# Fitting a minibinder to DNA polymerase III subunit chi

The surface covered by the binder on DNA polymerase III subunit chi was made of helical segments and their adjoining loops, with a mix of aromatic, polar and charged side chains. Every structure and binding effect described here was predicted by computer, and none was measured.

Target sequence: MTRIDFYVLPDDTPDAQHLFACRLAQKASKQGHRVYIHTDSEQQSKTVDDLLWSFSPTSFVPHTMDPTKCANHPVYINHTGDPLDIHDVLINLTEKTPDCFARFERFAELVNQNESIKQAGRERFKFYKSRGYRLQTHKI

Starting binder sequence: DLYKEFKNSIKSEEIREHFREVLRKKGFKIEGGKIVFEEKDKNLTEETFKEFLKNFKEWLKKIQ

The two are predicted to dock like this:
Amino acid sequence: MTRIDFYVLPDDTPDAQHLFACRLAQKASKQGHRVYIHTDSEQQSKTVDDLLWSFSPTSFVPHTMDPTKCANHPVYINHTGDPLDIHDVLINLTEKTPDCFARFERFAELVNQNESIKQAGRERFKFYKSRGYRLQTHKI
Amino acid sequence: DLYKEFKNSIKSEEIREHFREVLRKKGFKIEGGKIVFEEKDKNLTEETFKEFLKNFKEWLKKIQ
């Protein structure tokens, strides 16, 4: 059954949220997991794609936005909600529950101090709790 | 020079170009075919380059 981790960030900026997603993807990929990063738009996907190259001087996190290249890239970034054959780790950068979430072993929800994002996160937390999912909250 | 030695060991021009592009996006400076480290830059050092290089080499092994 999907394990859901809520990460509560101390700021309210997209930049800090994107940076945290990159660090999660790096950790998961180093552990041998395949990662799907779910974004709200192609623009957000491109932002995360670029950031994964540069967020740390020592990091190299192979990633792609191209669904045909996932075999050699453990991190896949897309906004359509189709995780392909990836089922290890889902990272949600949107304010909505991804339809595919229950297919994943691990699901990371990212919320910050922006009131709209916090409220949307509280509603998703209630939803998962009402469905009996394992939930854990991490204040960053 | 670790940069020059590794770059020259890459057989594929596509992979070699990718290696250069990733370094540029990270902010490493390549001058005269050599990687340059500025003393004032605490993040872009020879040690961080070596760790990046290790990670890049691991990726190459997986795709070959």

The 64-residue starting minibinder had no reliably modelled position on the target. Each mutant carried one edit and was compared with the baseline, the best design up to that point.

## 1. H18Y

The H18Y mutant was predicted to bind much more tightly than the starting design, and it became the baseline. The binder now took up a defined position, with Tyr18 in its second helix resting against target Trp53 and Phe60. The larger, less polar ring probably suited these aromatic side chains better than histidine did.

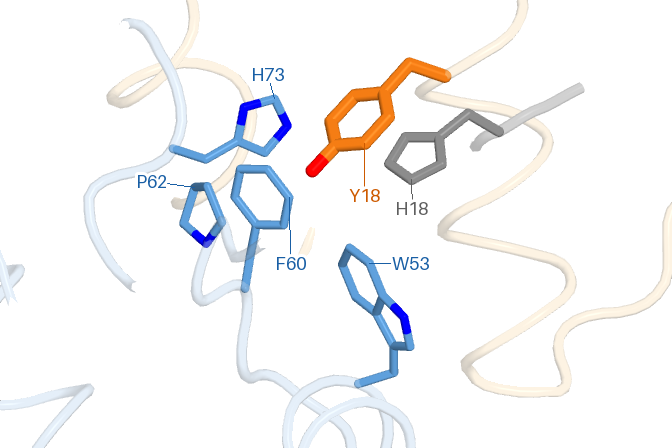
H18Y, with the old side chain in gray, the new one in orange, and target Trp53, Phe60, Pro62 and His73 in blue. The close-ups each come from a single predicted structure, whose polar contacts are dashed; a bond that most other predictions lack is treated as absent in the text.

## 2. N43I

N43I left predicted binding about the same and was not kept. Asparagine and isoleucine at this binder loop position both lay against target Pro57, so a more hydrophobic side chain seemed to add nothing to the contact.

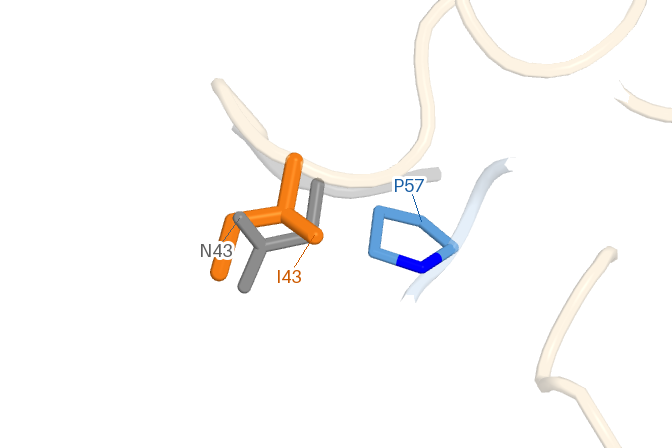
N43I beside target Pro57.

## 3. F56D

With F56D, the design was expected to be a much weaker binder, and the baseline stood. Phe56, in the binder's third helix, had packed against target Phe60, whereas the mutant could not be placed reliably at all. Aspartate is costly to remove from water and was probably a poor partner for a nonpolar ring.

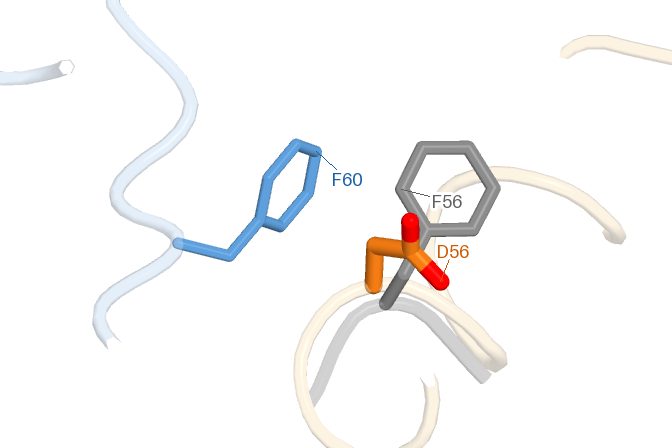
F56D near target Phe60.

## 4. F56G

F56G gave a poorer predicted binder and was discarded. Glycine only grazed target Phe60, and the surrounding contacts shifted. Binder Tyr18 reached target Pro62, binder Phe19 met target Phe60, and binder Lys26 gained a hydrogen bond to target Ser59. However, that lysine lost its packing against target Trp53 and its bond to the backbone of target Pro57, a residue that binder Asn43 also left. The rearrangement apparently could not make up for the missing ring.

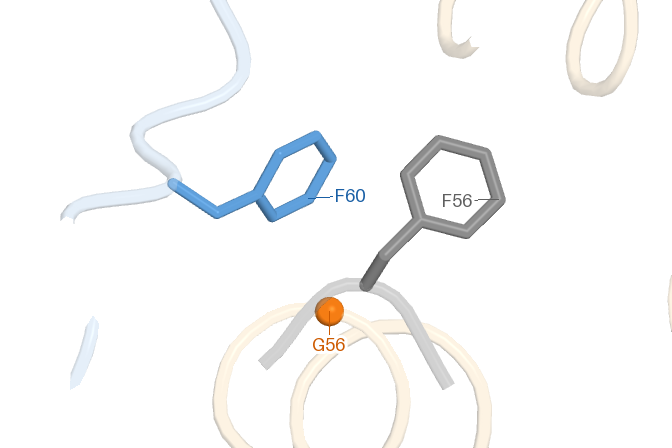
F56G with target Phe60.

## 5. Y18F

The Y18F mutant was predicted to bind about as tightly as the baseline, so tyrosine stayed. Binder Phe18 still met target Trp53 and Phe60 and added His73, while binder Lys26 lost its packing against target Trp53. This suggested that the ring mattered more than the hydroxyl group at this stage.

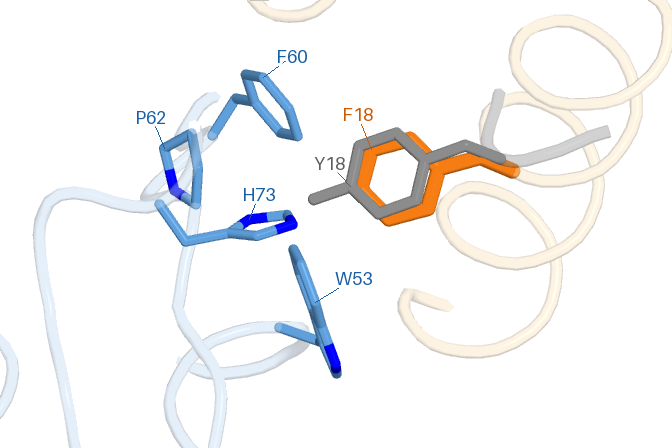
Y18F among target Trp53, Phe60, Pro62 and His73.

## 6. F56I

The F56I mutant was predicted to bind more weakly and was set aside. Isoleucine touched target Phe60 just as phenylalanine had, so the contacts alone did not explain the loss. Taken with the aspartate and glycine mutants, the result suggested that a broad, flat ring fitted this position best.

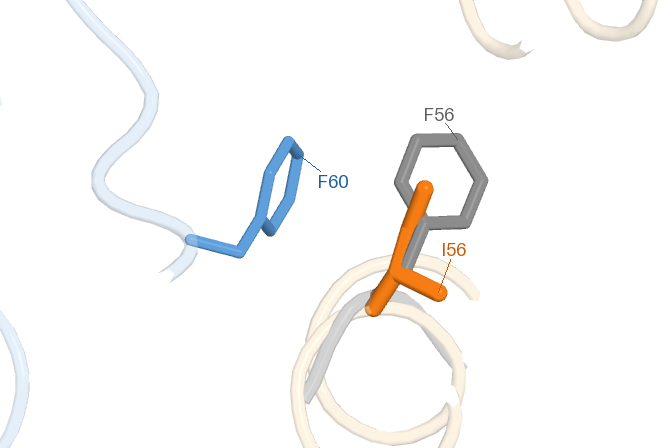
F56I next to target Phe60.

## 7. K62H

K62H made no appreciable difference to predicted binding and was not adopted. Near the end of the binder's third helix, neither side chain made lasting contact with the target.

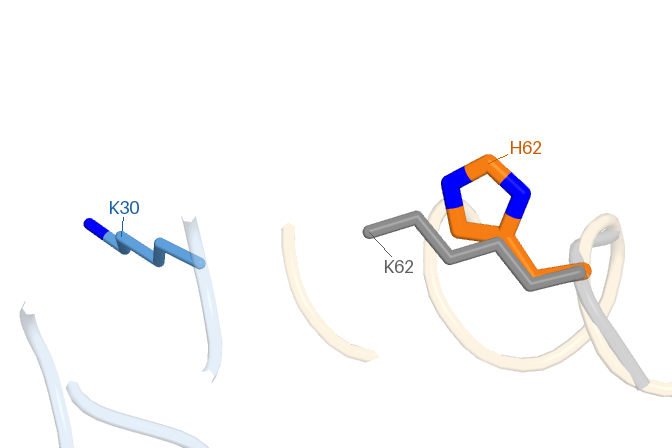
K62H with target Lys30.

## 8. F52S

After F52S, the design was expected to be a weaker binder, and the edit was dropped. Phe52, in the binder's third helix, had covered target Thr58 and Phe60, but the small, polar serine only brushed target Pro57. Binder Tyr18 lost target Trp53 and Phe60, and binder Val22 also lost Phe60. New contacts formed from binder Lys25, Asn55 and Trp59 to target Asp50, Phe60 and His73, respectively, but apparently did not compensate. The Phe52 ring probably helped to seat its neighbours as well as making contacts of its own.

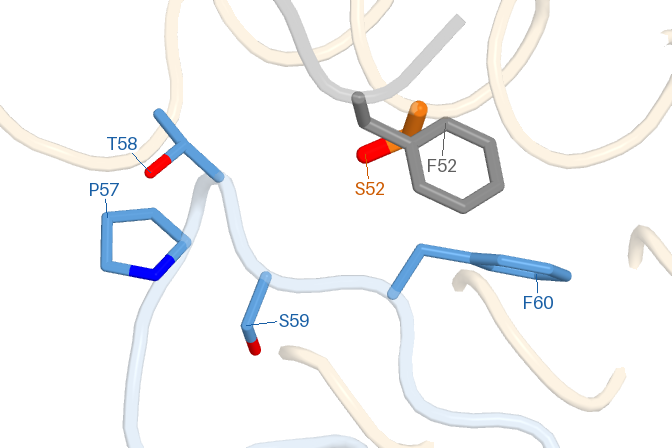
F52S beside target Pro57, Thr58, Ser59 and Phe60.

## 9. K11P

Predicted binding was essentially unchanged by K11P, and the baseline was retained. Neither residue held a contact with the target, and this binder loop seemed to tolerate proline's restricted backbone.

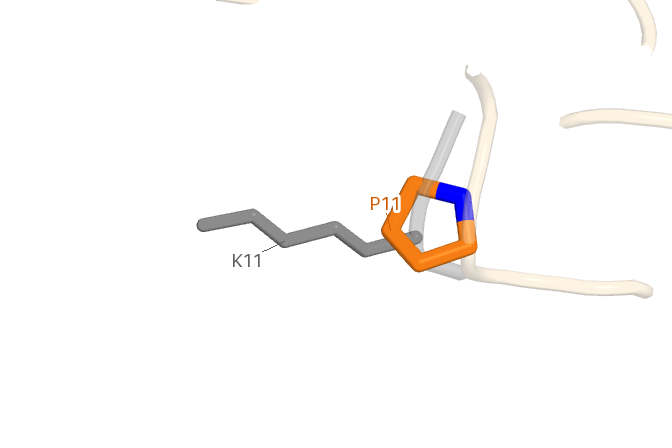
K11P, with no target residue close enough to be drawn.

## 10. K25I

K25I produced a much poorer predicted binder and was rejected. Lys25, in the binder's second helix, had leaned on target Trp53, and without it the model gave no dependable arrangement of the complex. Lysine can lay its long hydrocarbon stem along a ring, and its charge may have suited the nearby target Asp49 and Asp50. Isoleucine offered neither that reach nor the charge.

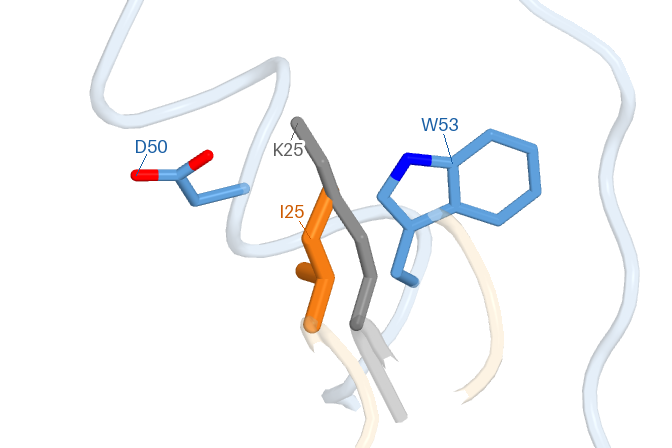
K25I near target Asp50 and Trp53.

## 11. T48N

The T48N mutant was expected to be a stronger binder and became the baseline, carrying H18Y with it. In the binder's third helix, Asn48 met target Pro57 and Thr58 as threonine had, while binder Lys26 lost its hydrogen bond to the backbone of target Pro57. These contacts did not account for the gain.

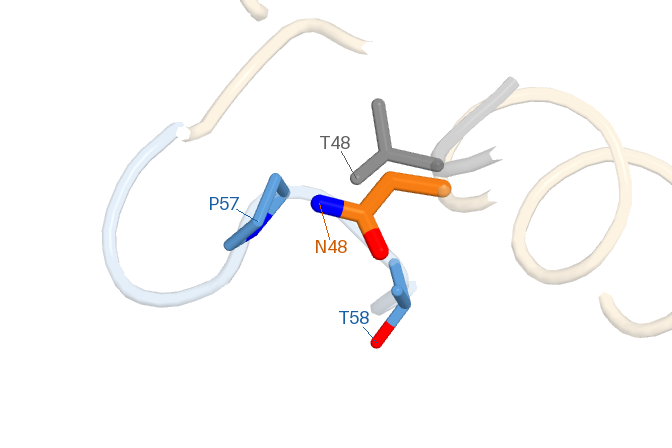
T48N beside target Pro57 and Thr58.

## 12. K26L

With K26L, the design was predicted to bind far more weakly, so lysine was retained. From the binder's second helix, Lys26 had hydrogen-bonded to the backbone of target Trp53, Ser56 and Ser59 and packed against Trp53 and Pro57. Leucine kept only the packing against Trp53. Binder Tyr18 also lost target Trp53 and binder Phe52 lost target Thr58, although binder Asn55 gained target Phe60. The likely cause was the loss of lysine's ammonium group, which can donate hydrogen bonds to a cluster of backbone carbonyl oxygens as no hydrocarbon can.

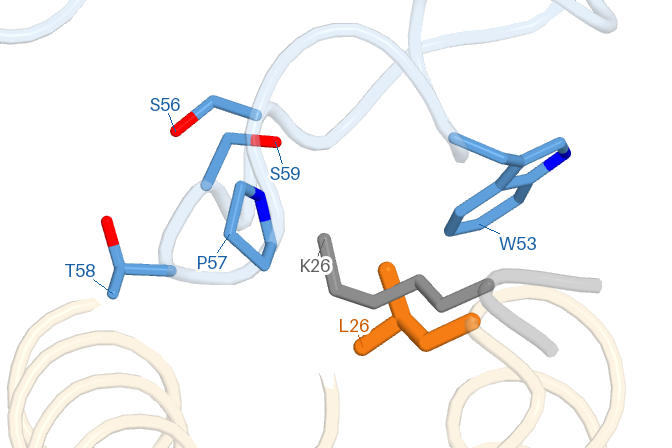
K26L with target Trp53 and Ser56 through Ser59.

## 13. N55K

N55K yielded a better predicted binder and joined H18Y and T48N in the baseline. In the binder's third helix, Lys55 preserved asparagine's hydrogen bond to the backbone of target Thr58 and added packing against Thr58 and Phe60. Binder Lys26 also gained a hydrogen bond to target Ser59. The longer side chain probably helped by supplying nonpolar contact without giving up the polar one.

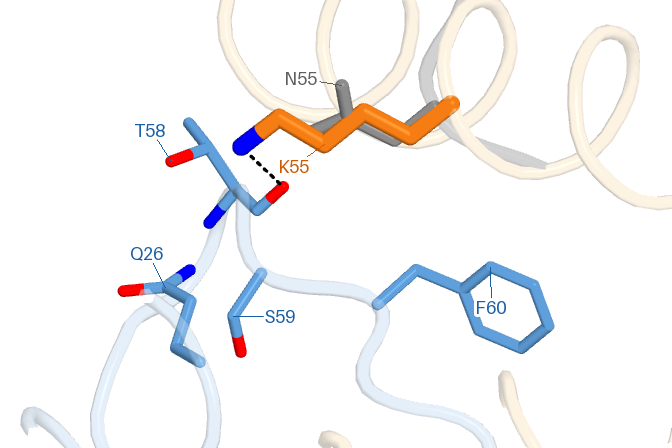
N55K among target Gln26, Thr58, Ser59 and Phe60.

## 14. K55R

The K55R mutant was predicted to bind more weakly and was not carried forward. Arginine kept the hydrogen bond and packing at target Thr58, but it lost target Phe60 and brought its positive charge close to target Lys30. Repulsion and reduced packing may together have outweighed a new contact between binder Tyr18 and target His73. Side chains of equal charge were not interchangeable here.

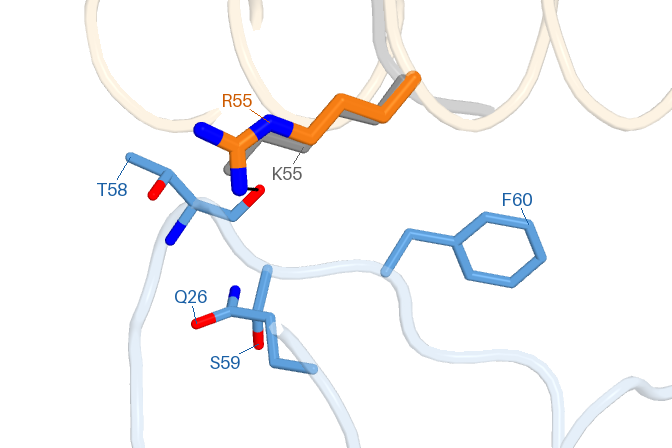
K55R with target Gln26, Thr58, Ser59 and Phe60.

## 15. K26F

K26F made the design a far poorer predicted binder, and the baseline held. Binder Lys26 had bonded to the backbone of target Trp53, Ser56 and Ser59, whereas the mutant had no trustworthy placement on the target. Like leucine, phenylalanine has no side-chain hydrogen bond donor, which supported the inference that this site needed lysine's polar tip.

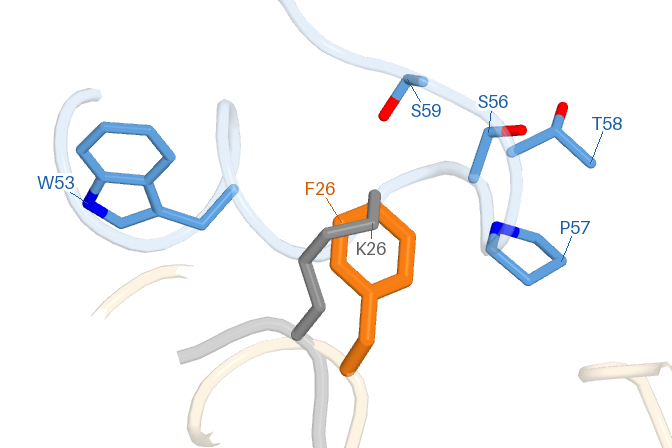
K26F laid onto the earlier design's pose, with target Trp53 and Ser56 through Ser59.

## 16. F52Q

The F52Q mutant was expected to be a much weaker binder and was discarded. Glutamine traded packing against target Thr58 and Phe60 for a hydrogen bond to the backbone of target Ser59. As with serine, binder Tyr18 came away from target Trp53 and Phe60, and binder Val22 from Phe60. Binder Asn48 gained a bond to the backbone of target Pro57, and binder Trp59 reached target His73, but these additions seemed a poor exchange for the aromatic packing.

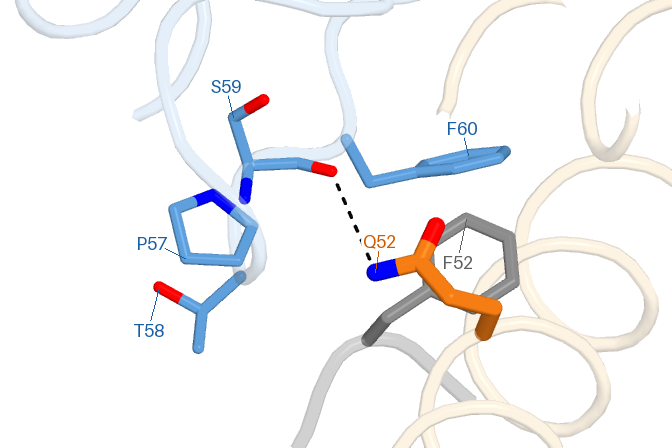
F52Q beside target Pro57, Thr58, Ser59 and Phe60.

## 17. D41N

With D41N, the design was expected to bind about as well as before, and the edit was not kept. Neither residue in this binder loop engaged the target consistently. Binder Lys26 regained its bond to the backbone of target Pro57, with no evident benefit.

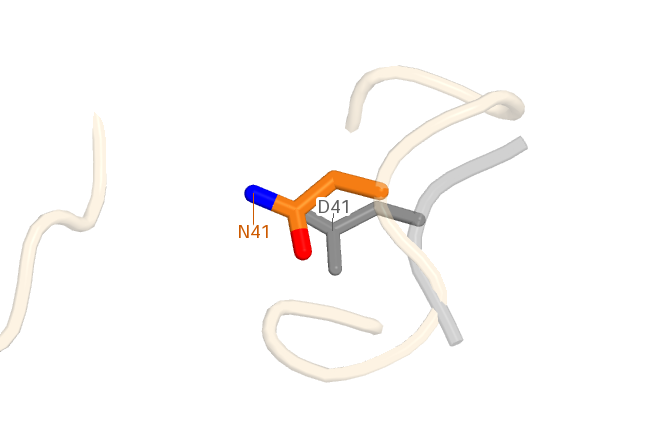
D41N, with no target residue near enough to be shown.

## 18. F52P

The F52P mutant was predicted to bind much more weakly, so phenylalanine stayed. Proline still touched target Thr58 but lost Phe60, while binder Trp59 gained target His73. Every replacement for binder Phe52 had given up its contact with target Phe60, a plausible common cause of the losses. Proline, which lacks a backbone amide hydrogen, may also have disturbed the third helix.

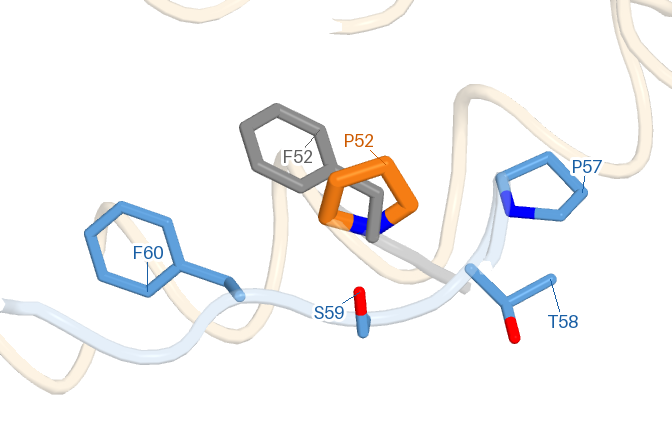
F52P near target Pro57, Thr58, Ser59 and Phe60.

## 19. V22G

After V22G, the design was predicted to bind more tightly, and it became the baseline. Val22, in the binder's second helix, had packed against target Trp53 and Phe60, whereas glycine only skimmed Trp53. Binder Lys26 also lost a hydrogen bond to target Ser59, though it kept the one to that residue's backbone. In return, binder Glu14 gained packing and a salt bridge with target Lys69, and binder Tyr18 hydrogen-bonded to the backbone of target His63. Removing the side chain may have let the helix settle where its other residues could reach these partners.

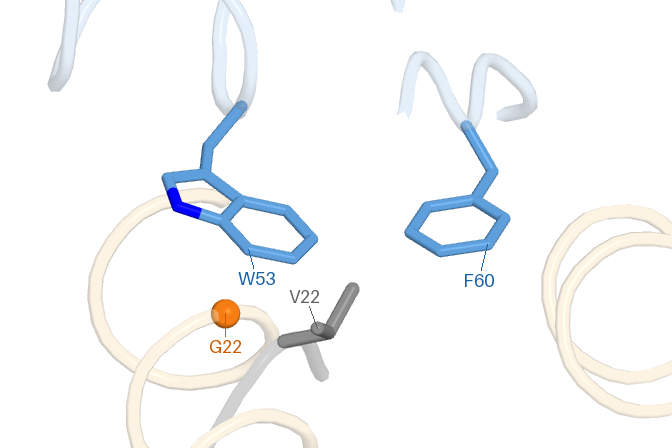
V22G beside target Trp53 and Phe60.

## The final design

The best design combined H18Y, V22G, T48N and N55K. It was expected to be a much stronger binder than the starting design, and its interface was modelled with confidence.

Final binder sequence: DLYKEFKNSIKSEEIREYFREGLRKKGFKIEGGKIVFEEKDKNLTEENFKEFLKKFKEWLKKIQ

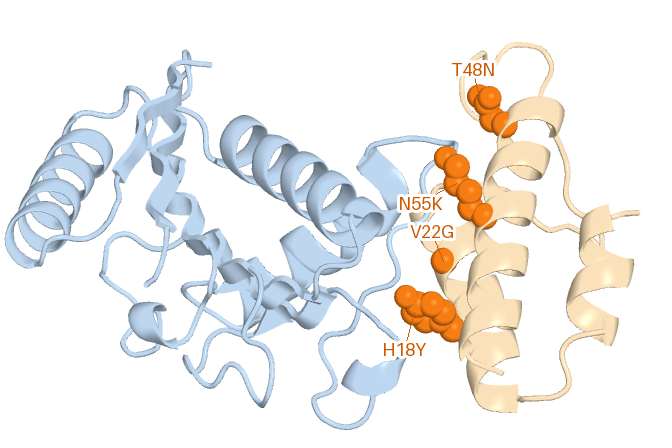
The whole final complex, with the target in pale blue, the binder in pale orange, and the side chains that differ from the start as orange spheres.

## What this target wanted from a binder

The predictions favored aromatic rings around target Trp53 and Phe60, supplied by binder Tyr18, Phe52 and Phe56. Phenylalanine also served at position 18, although it was tested before the tyrosine gained its bond to target His63. Binder Trp59, which was never edited, extended this cluster to target Pro62 and His73.

They also favored lysines that combined nonpolar packing with polar contacts. In the final model, binder Lys25 lay against target Trp53 and formed salt bridges with Asp49 and Asp50. Binder Lys26 bonded to the target backbone at Trp53, Ser56, Pro57 and Ser59, and binder Lys55 bonded to the backbone of target Thr58 while touching Phe60. Around these residues, the binder did better with glycine than valine at position 22, and with asparagine than threonine at position 48. The edits tried at binder positions 11, 41, 43 and 62 made little difference.

The predictions argued against giving up the rings of binder Phe52 or Phe56, replacing Lys25 or Lys26 with hydrophobic side chains, and placing arginine at position 55, where its charge approached target Lys30.